# Designing a nanobody against a bacterial nitroreductase family protein

A tryptophan in one of the target's loops is the most distinctive residue of this binding site. Nearby, a helical stretch presents an isoleucine alongside two acidic side chains. The target was a bacterial deazaflavin-dependent oxidoreductase of the nitroreductase family, and the binder was a nanobody.

Target sequence: MNWKYFGKVHKLLYQLSGGRLGSRMGWIDVALVSVVGRKSGKLRTVPIACYPYRDSIAVSASNSGLDAHPAWYLNMKANPEVSVQFGRERFRALAEEVPDEEREALWQDIVEINHHQGEYLQQTKRKIPLLWFRRLD

Starting nanobody: EVQLVESGGGLVQPGGSLRLSCAASGFTSNRPLSSWVRQAPGKGLEWVSYITRSGRFTNYADSVKGRFTISRDNSKNTLYLQMNSLRAEDTASYYCARGHPDDPPKTVWGQGTLVTVSS

Structure prediction before any mutation:
Amino acid sequence: MNWKYFGKVHKLLYQLSGGRLGSRMGWIDVALVSVVGRKSGKLRTVPIACYPYRDSIAVSASNSGLDAHPAWYLNMKANPEVSVQFGRERFRALAEEVPDEEREALWQDIVEINHHQGEYLQQTKRKIPLLWFRRLD
Amino acid sequence: EVQLVESGGGLVQPGGSLRLSCAASGFTSNRPLSSWVRQAPGKGLEWVSYITRSGRFTNYADSVKGRFTISRDNSKNTLYLQMNSLRAEDTASYYCARGHPDDPPKTVWGQGTLVTVSS
Repeated sequence: MNWKYFGKVHKLLYQLSGGRLGSRMGWIDVALVSVVGRKSGKLRTVPIACYPYRDSIAVSASNSGLDAHPAWYLNMKANPEVSVQFGRERFRALAEEVPDEEREALWQDIVEINHHQGEYLQQTKRKIPLLWFRRLD
Repeated sequence: EVQLVESGGGLVQPGGSLRLSCAASGFTSNRPLSSWVRQAPGKGLEWVSYITRSGRFTNYADSVKGRFTISRDNSKNTLYLQMNSLRAEDTASYYCARGHPDDPPKTVWGQGTLVTVSS
């Protein structure tokens, strides 16, 4: 799966429909997450596959198995306050690492839902971070 | 070795309900996703729903969301699909599957059970 080509058309459909279209890719839910770019200072909005976690959602920084972290992960590490659109719901959040004690169980559920995540882990030497979005409002 | 056997299909009127069952034997340590997939006459396969091993995550195709409910009973090693408010377009053979429906060589399939929705 090549996530690099996912972006602009999917984002546009999601935004224009108010979350009625583009909130899912097959059976996998997708959120739009906005974060300030660490280099540009500009707001960047990306569609990211997401999974339920606590009262919010979690995301995997798999970057399709590439050895480099995805740009949105690096941006969120530098600027952790994000805006999230999940379907029709919008909220502000802090991007945080999933606690180590919960990570493995969540990872197993994620790989079960999205089998490419397990394939990506085998393709890269980096540890794949799991982030979740702790609600601020 | 996993073997899957579906049951509970039949003829039902529009607006009616059916509950499909999928008994699994030889449960695999791979713990693949448990899914329902359907095939209408003359059509391709359409994913319907999944549930994770933990039961924590479920999801549904938009065409069935709000009408169908997937569940599991670990004590009976059985997957269920409760189908309410059935419509003619739900007429299909329903298959349970272990694995990802978009990766057929790695997916274990049942034999299917026919659901016909007709007045």

All structures and effects on binding here are a prediction model's estimates, and none was measured. Residues are numbered sequentially along each chain, without an antibody numbering scheme.

At the start, the target's tryptophan, Trp27, was surrounded by the binder's Trp47, Tyr50 and third hypervariable loop (CDR3). The second loop, CDR2, faced the target's Asp109, Glu112 and Ile113 and also reached its Asp29. Each step mutated the nanobody that was the best design so far.

## 1. Phe57 to Ile and Asp102 to Ser

Computed against the starting design, Phe57 to Ile with Asp102 to Ser was positive for binding. In CDR2, isoleucine kept phenylalanine's contacts with the target's Pro52, Asp109 and Ile113 but no longer reached Leu106. In CDR3, Asp102 had rested against the target's Trp27, whereas serine hydrogen-bonded to His115.

The binder's Arg56 also gained contact with the target's Ala105, including a hydrogen bond to its backbone. The new bonds may explain the gain, though neither mutation could be credited alone. Both were carried forward.

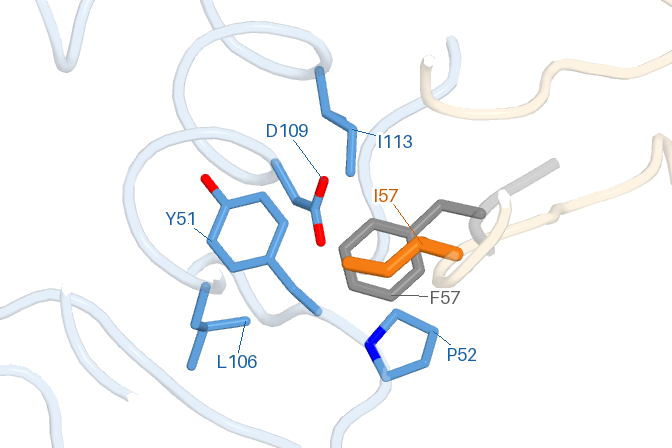
Phe57 to Ile near the target's Pro52, Leu106, Asp109 and Ile113, with the old side chain gray, the new one orange and target residues blue. Each close-up shows one of several predicted models, with close polar atoms joined by dashes; a bond that most other predictions lack is treated as absent in the text.

## 2. Arg56 to Ile

With Arg56 to Ile included, the binder was predicted to underperform the best design so far. This CDR2 arginine had lain against the target's Ala105 and Asp109, hydrogen-bonding to the backbone of the first and forming a salt bridge with the second. Isoleucine only grazed them, and the binder shifted position. A short hydrocarbon side chain can make neither polar interaction, which probably accounted for the loss. Arg56 stayed.

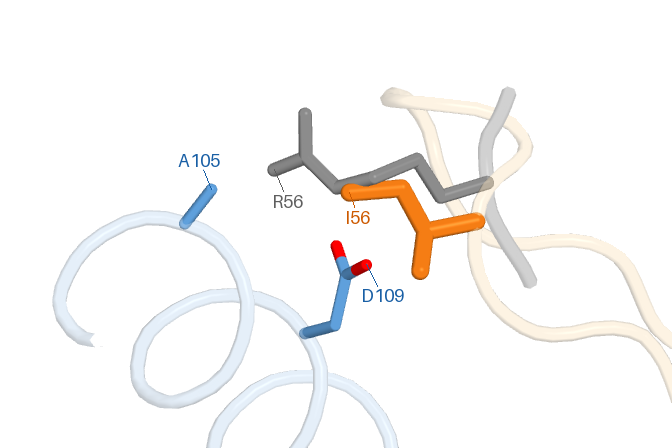
Arg56 to Ile beside the target's Ala105 and Asp109.

## 3. Pro101 to Leu

For Pro101 to Leu, the predicted effect on binding was favorable. Both residues lay against the target's Trp27, so the contacts at this CDR3 position offered little explanation. Elsewhere, the framework's Asp62 regained a salt bridge with the target's Arg24 that had been present at the start. Removing proline's rigid ring may have let the loop settle differently. Leu101 was kept.

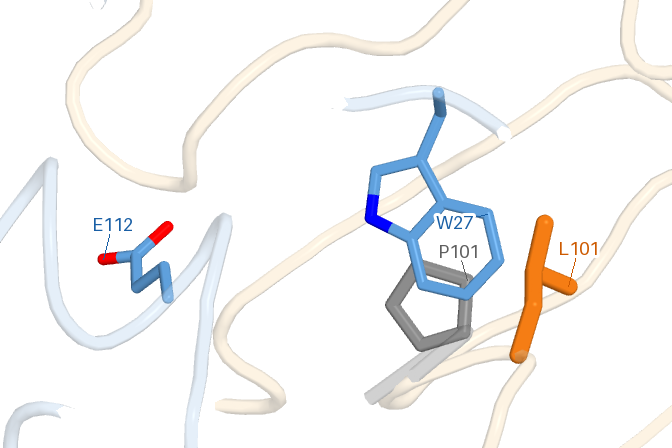
Pro101 to Leu with the target's Trp27 and Glu112.

## 4. Thr52 to His

When Thr52 was changed to His, predicted binding fell sharply. The small CDR2 threonine had fitted against the target's Asp109, Glu112 and Ile113, in the middle of the helical patch. The histidine variant could not be placed reliably, so its contacts were unknown. A reasonable inference is that an imidazole ring was too large for this space. Thr52 was retained.

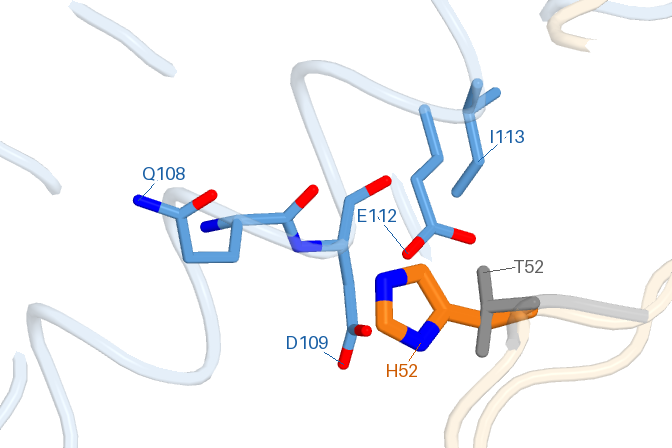
Thr52 to His, laid onto the earlier design's pose, with the target's Gln108, Asp109, Glu112 and Ile113.

## 5. Pro32 to Val

The Pro32 to Val variant was expected to bind about as strongly as the best design so far. Both side chains at this CDR1 position merely brushed the target's Glu112, although the binder's Arg56 lost some close contact with Asp109. Exchanging one small nonpolar residue for another at the rim apparently mattered little, and Pro32 remained.

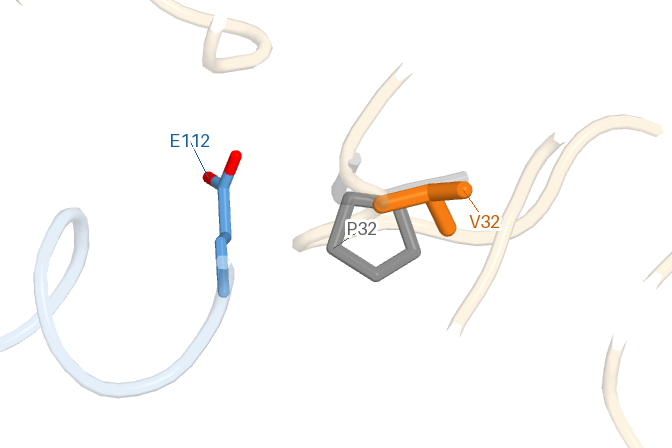
Pro32 to Val near the target's Glu112.

## 6. Pro32 to Glu, Tyr50 to Arg, Ser54 to Tyr and Ile57 to Lys

Computed against the best design so far, the combination of Pro32 to Glu, Tyr50 to Arg, Ser54 to Tyr and Ile57 to Lys was strongly negative for binding. No dependable arrangement of the complex emerged.

The binder's Tyr50 had spanned the target's Trp27 and Ile113, and Ile57 had covered Pro52 and Ile113, so two charges were introduced at largely nonpolar surfaces. A bulky ring replaced the serine that hydrogen-bonded to the target's Asp109, and the new glutamate risked repulsion from Glu112. Any of these could have contributed, and all four were discarded.

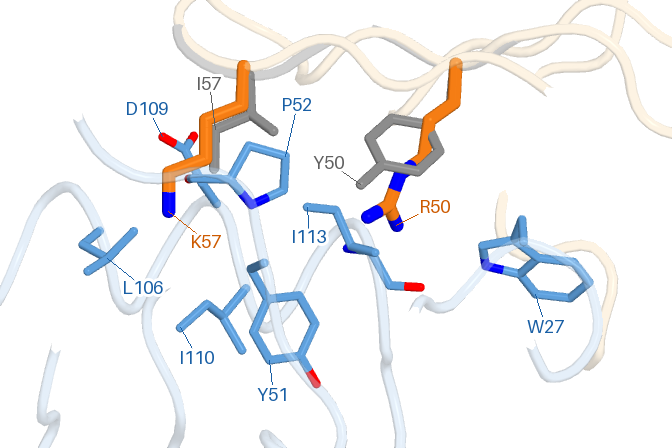
Tyr50 to Arg and Ile57 to Lys, laid onto the earlier design's pose, with target residues including Trp27, Pro52, Asp109 and Ile113.

## 7. Leu33 to Trp and Ser102 to Asp

As long as it carried Leu33 to Trp and Ser102 to Asp, the binder was expected to trail the best design so far. Leu33 in CDR1 had touched the target's Glu112 and Ile113, but tryptophan met only Glu112. Ser102 by now lay against the target's Trp27; aspartate kept that contact and added a hydrogen bond to His115.

The binder also moved, and its Thr52 lost contact with the target's Glu112. The larger ring may have disturbed the fit, but the two effects could not be separated. Neither mutation was kept.

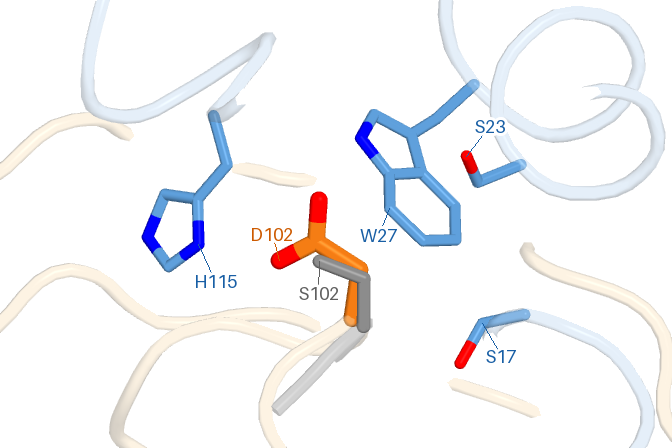
Ser102 to Asp near the target's Trp27 and His115, with the old binder laid onto the new pose.

## 8. Pro32 to Ile, Tyr50 to Phe, Ser54 to Thr and Asn59 to Gly

Looking at Pro32 to Ile, Tyr50 to Phe, Ser54 to Thr and Asn59 to Gly together, the predicted verdict was very unfavorable. The variant's position on the target was uncertain.

Glycine removed the side chain that hydrogen-bonded to the target's Asp29. The other mutations were milder: position 50 lost a hydroxyl near the target's Trp27 and Ile113, position 54 gained a methyl beside Asp109, and position 32 stayed nonpolar. No single cause could be identified, and the set was dropped.

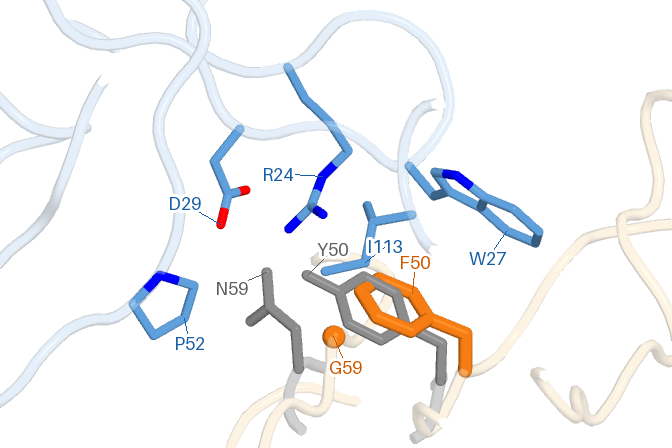
Tyr50 to Phe and Asn59 to Gly with the target's Arg24, Trp27, Asp29, Pro52 and Ile113.

## 9. Asn59 to Arg

With Asn59 changed to Arg, modelled binding went down steeply. In place of asparagine's hydrogen bond to the target's Asp29, arginine made a salt bridge and also touched Pro52. However, three other binder residues lost target partners: Thr52 lost Glu112, Asp62 lost Arg24, and Ser102 lost Trp27.

Accommodating the long side chain probably strained the wider interface, showing how a new salt bridge can cost more than it returns. Asn59 stayed.

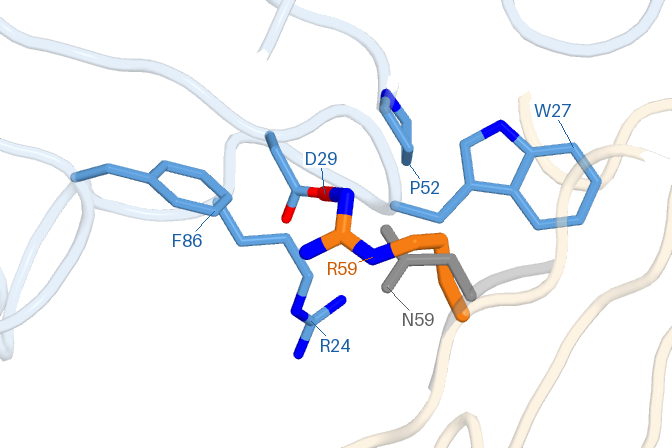
Asn59 to Arg among the target's Arg24, Trp27, Asp29, Pro52 and Phe86.

## 10. Pro32 to Gly, Arg53 to Ser, Thr58 to Ile and Leu101 to Phe

The variant with Pro32 to Gly, Arg53 to Ser, Thr58 to Ile and Leu101 to Phe gained predicted strength over the best design so far. Gly32 made a backbone hydrogen bond to the target's Glu112, which proline, lacking an amide hydrogen, cannot donate. Ser53 kept arginine's backbone bond to the same glutamate and added one through its hydroxyl.

Thr58 had skimmed the target's Pro52 and Leu101 had met Trp27, but neither replacement made lasting contact. The binder's Thr52 also lost touch with Glu112. The added hydrogen bonds plausibly outweighed these losses, though no mutation was isolated. All four were carried forward.

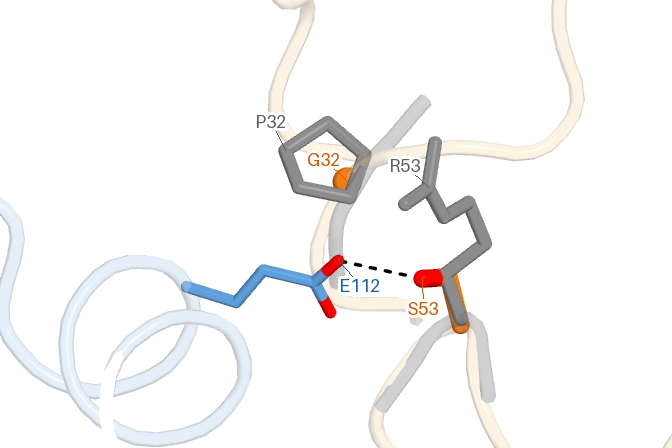
Arg53 to Ser and Pro32 to Gly around the target's Glu112.

## 11. Phe101 to Gly

Compared with the best design so far, Phe101 to Gly was computed to be positive for binding. Neither residue touched the target consistently, so contacts did not explain the gain. As with the earlier removal of proline here, CDR3 may have benefited from greater freedom. Gly101 was adopted.

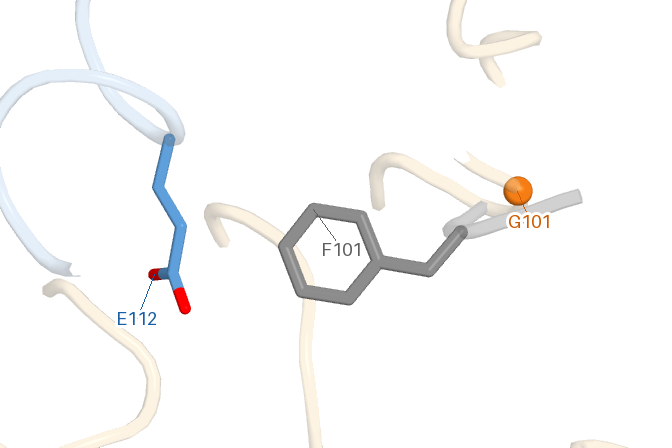
Phe101 to Gly, shown with the target's Glu112.

## 12. Tyr50 to Leu, Ser53 to Ile, Arg56 to Lys and Asn59 to Gln

With Tyr50 to Leu, Ser53 to Ile, Arg56 to Lys and Asn59 to Gln included, the binder was predicted to fall far short of the best design so far. The model found no convincing placement for it.

Leucine removed the ring lying against the target's Trp27 and Ile113, and isoleucine removed a hydroxyl bonded to Glu112. Lysine and glutamine altered the reach of the groups bonded to the target's Asp109 and Asp29. The damage may have been cumulative, and none of the four was kept.

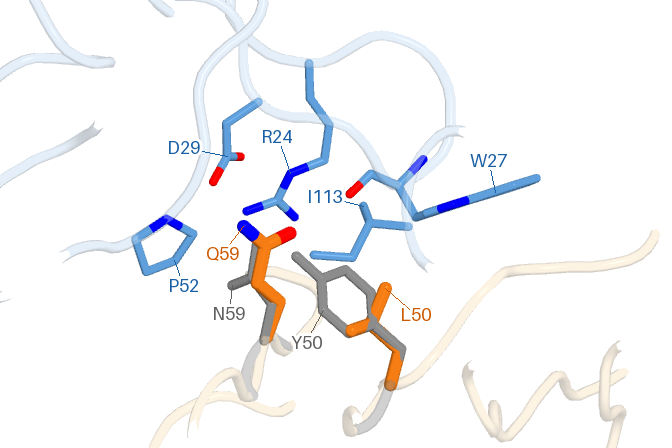
Asn59 to Gln and Tyr50 to Leu, laid onto the earlier design's pose, with the target's Arg24, Trp27, Asp29, Pro52 and Ile113.

## 13. Arg56 to Lys

Taking Arg56 to Lys alone, the prediction for binding was unfavorable. Lysine kept the positive charge but made only glancing contact with the target's Asp109, losing both the salt bridge and the bond to Ala105's backbone. Together with the isoleucine result, this suggested that the site needed arginine's long reach and its guanidinium group, which can engage two partners at once. Arg56 was retained.

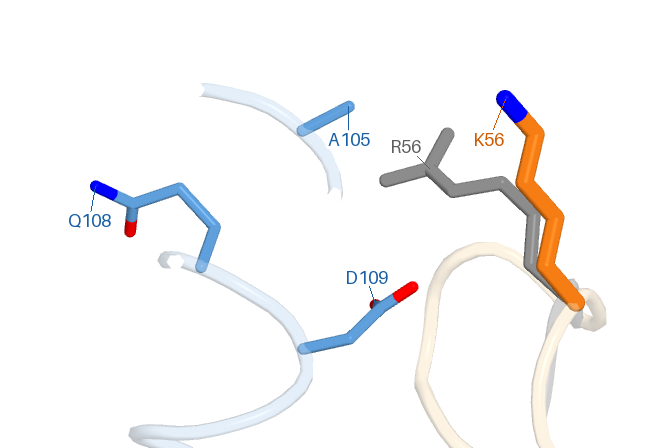
Arg56 to Lys beside the target's Ala105, Gln108 and Asp109.

## 14. Tyr50 to Arg and Thr52 to Asp

After Tyr50 to Arg and Thr52 to Asp, expected binding dropped greatly. The complex could not be modelled with confidence. Thr52 had been hydrogen-bonding to the target's Asp109 and touching Ile113, so aspartate there would face a like charge. Arginine again replaced the aromatic ring against the target's Trp27 and Ile113. Either mismatch might have sufficed, and both mutations were rejected.

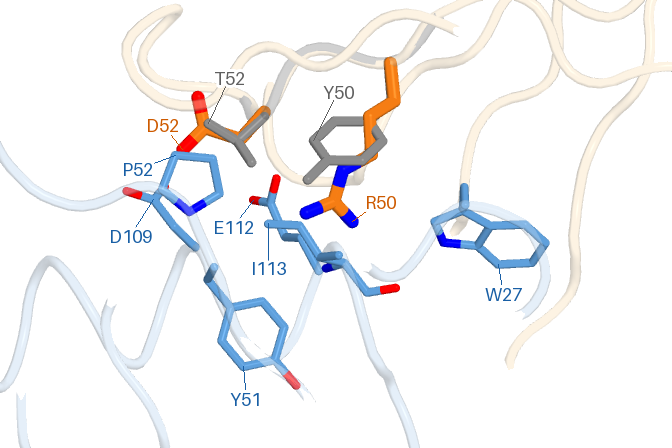
Tyr50 to Arg and Thr52 to Asp, laid onto the earlier design's pose, with target residues including Trp27, Asp109, Glu112 and Ile113.

## 15. Gly32 to Tyr and Thr107 to Ile

The interaction made by the variant with Gly32 to Tyr and Thr107 to Ile lost predicted strength against the best design so far. Tyrosine gave up glycine's backbone hydrogen bond to the target's Glu112, leaving only faint contact, and the binder sat differently. Position 107 in CDR3 stayed clear of the target with either residue. The lost bond was the likelier cause, though an indirect effect of Ile107 remained possible. Neither mutation was kept.

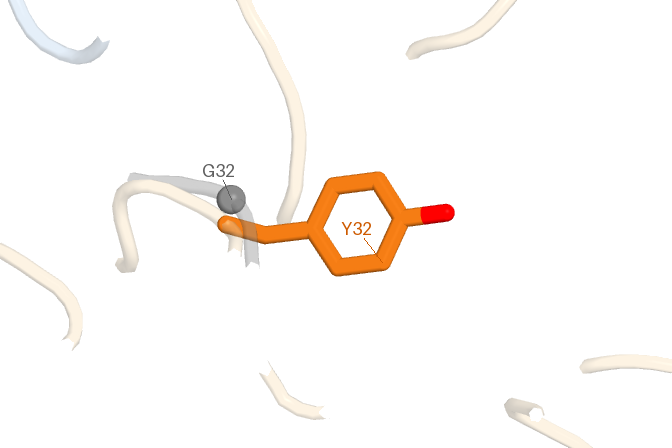
Gly32 to Tyr, with the old binder laid onto the new pose and no target residue close enough to be drawn.

## The final design

The best design overall came from step 11. It differed from the start by Pro32 to Gly, Arg53 to Ser, Phe57 to Ile, Thr58 to Ile, Pro101 to Gly and Asp102 to Ser. It was predicted to bind far better than the starting nanobody, and its interface was modelled with confidence.

Final nanobody: EVQLVESGGGLVQPGGSLRLSCAASGFTSNRGLSSWVRQAPGKGLEWVSYITSSGRIINYADSVKGRFTISRDNSKNTLYLQMNSLRAEDTASYYCARGHGSDPPKTVWGQGTLVTVSS

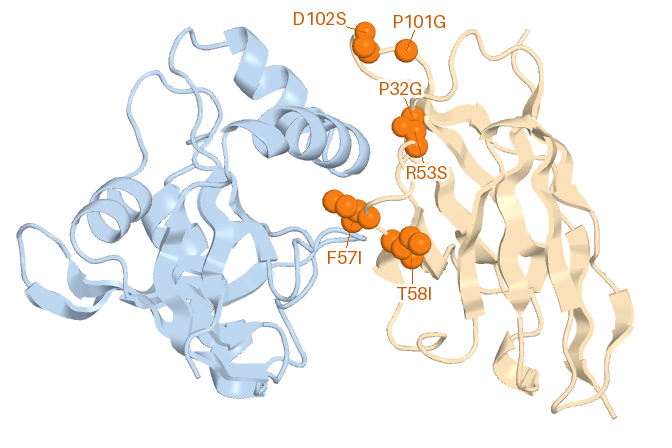
The final complex, with the target pale blue, the binder pale orange and side chains that differ from the start as orange spheres.

## What this target wants from a binder

The predictions favored an interface carried mainly by CDR2, with well-fitted hydrogen bond donors facing the target's acidic residues. The target's Asp109 was served by the binder's small hydroxyl residues, Thr52 and Ser54, and by Arg56, which also bonded to Ala105. Its Glu112 was met by Gly32 and Ser53, a pairing favored as part of a larger set of mutations. Its Asp29 was better matched by the compact, neutral Asn59 than by arginine.

The target's Trp27, Pro52 and Ile113 were covered by the binder's aromatic and aliphatic residues: Leu33, Trp47, Tyr50 and Ile57. Every variant lacking Tyr50 fared much worse, although that position was never changed alone. At position 101 in CDR3, the predictions favored glycine despite its lack of steady target contact.

The predictions argued against a bulky ring at binder position 52, arginine at 59, and isoleucine or even lysine at 56. Less directly, they discouraged charges at 50, 52 and 57 and large rings at 32 and 33. Throughout, they favored side chains of fitting size and geometry over complementary charge alone.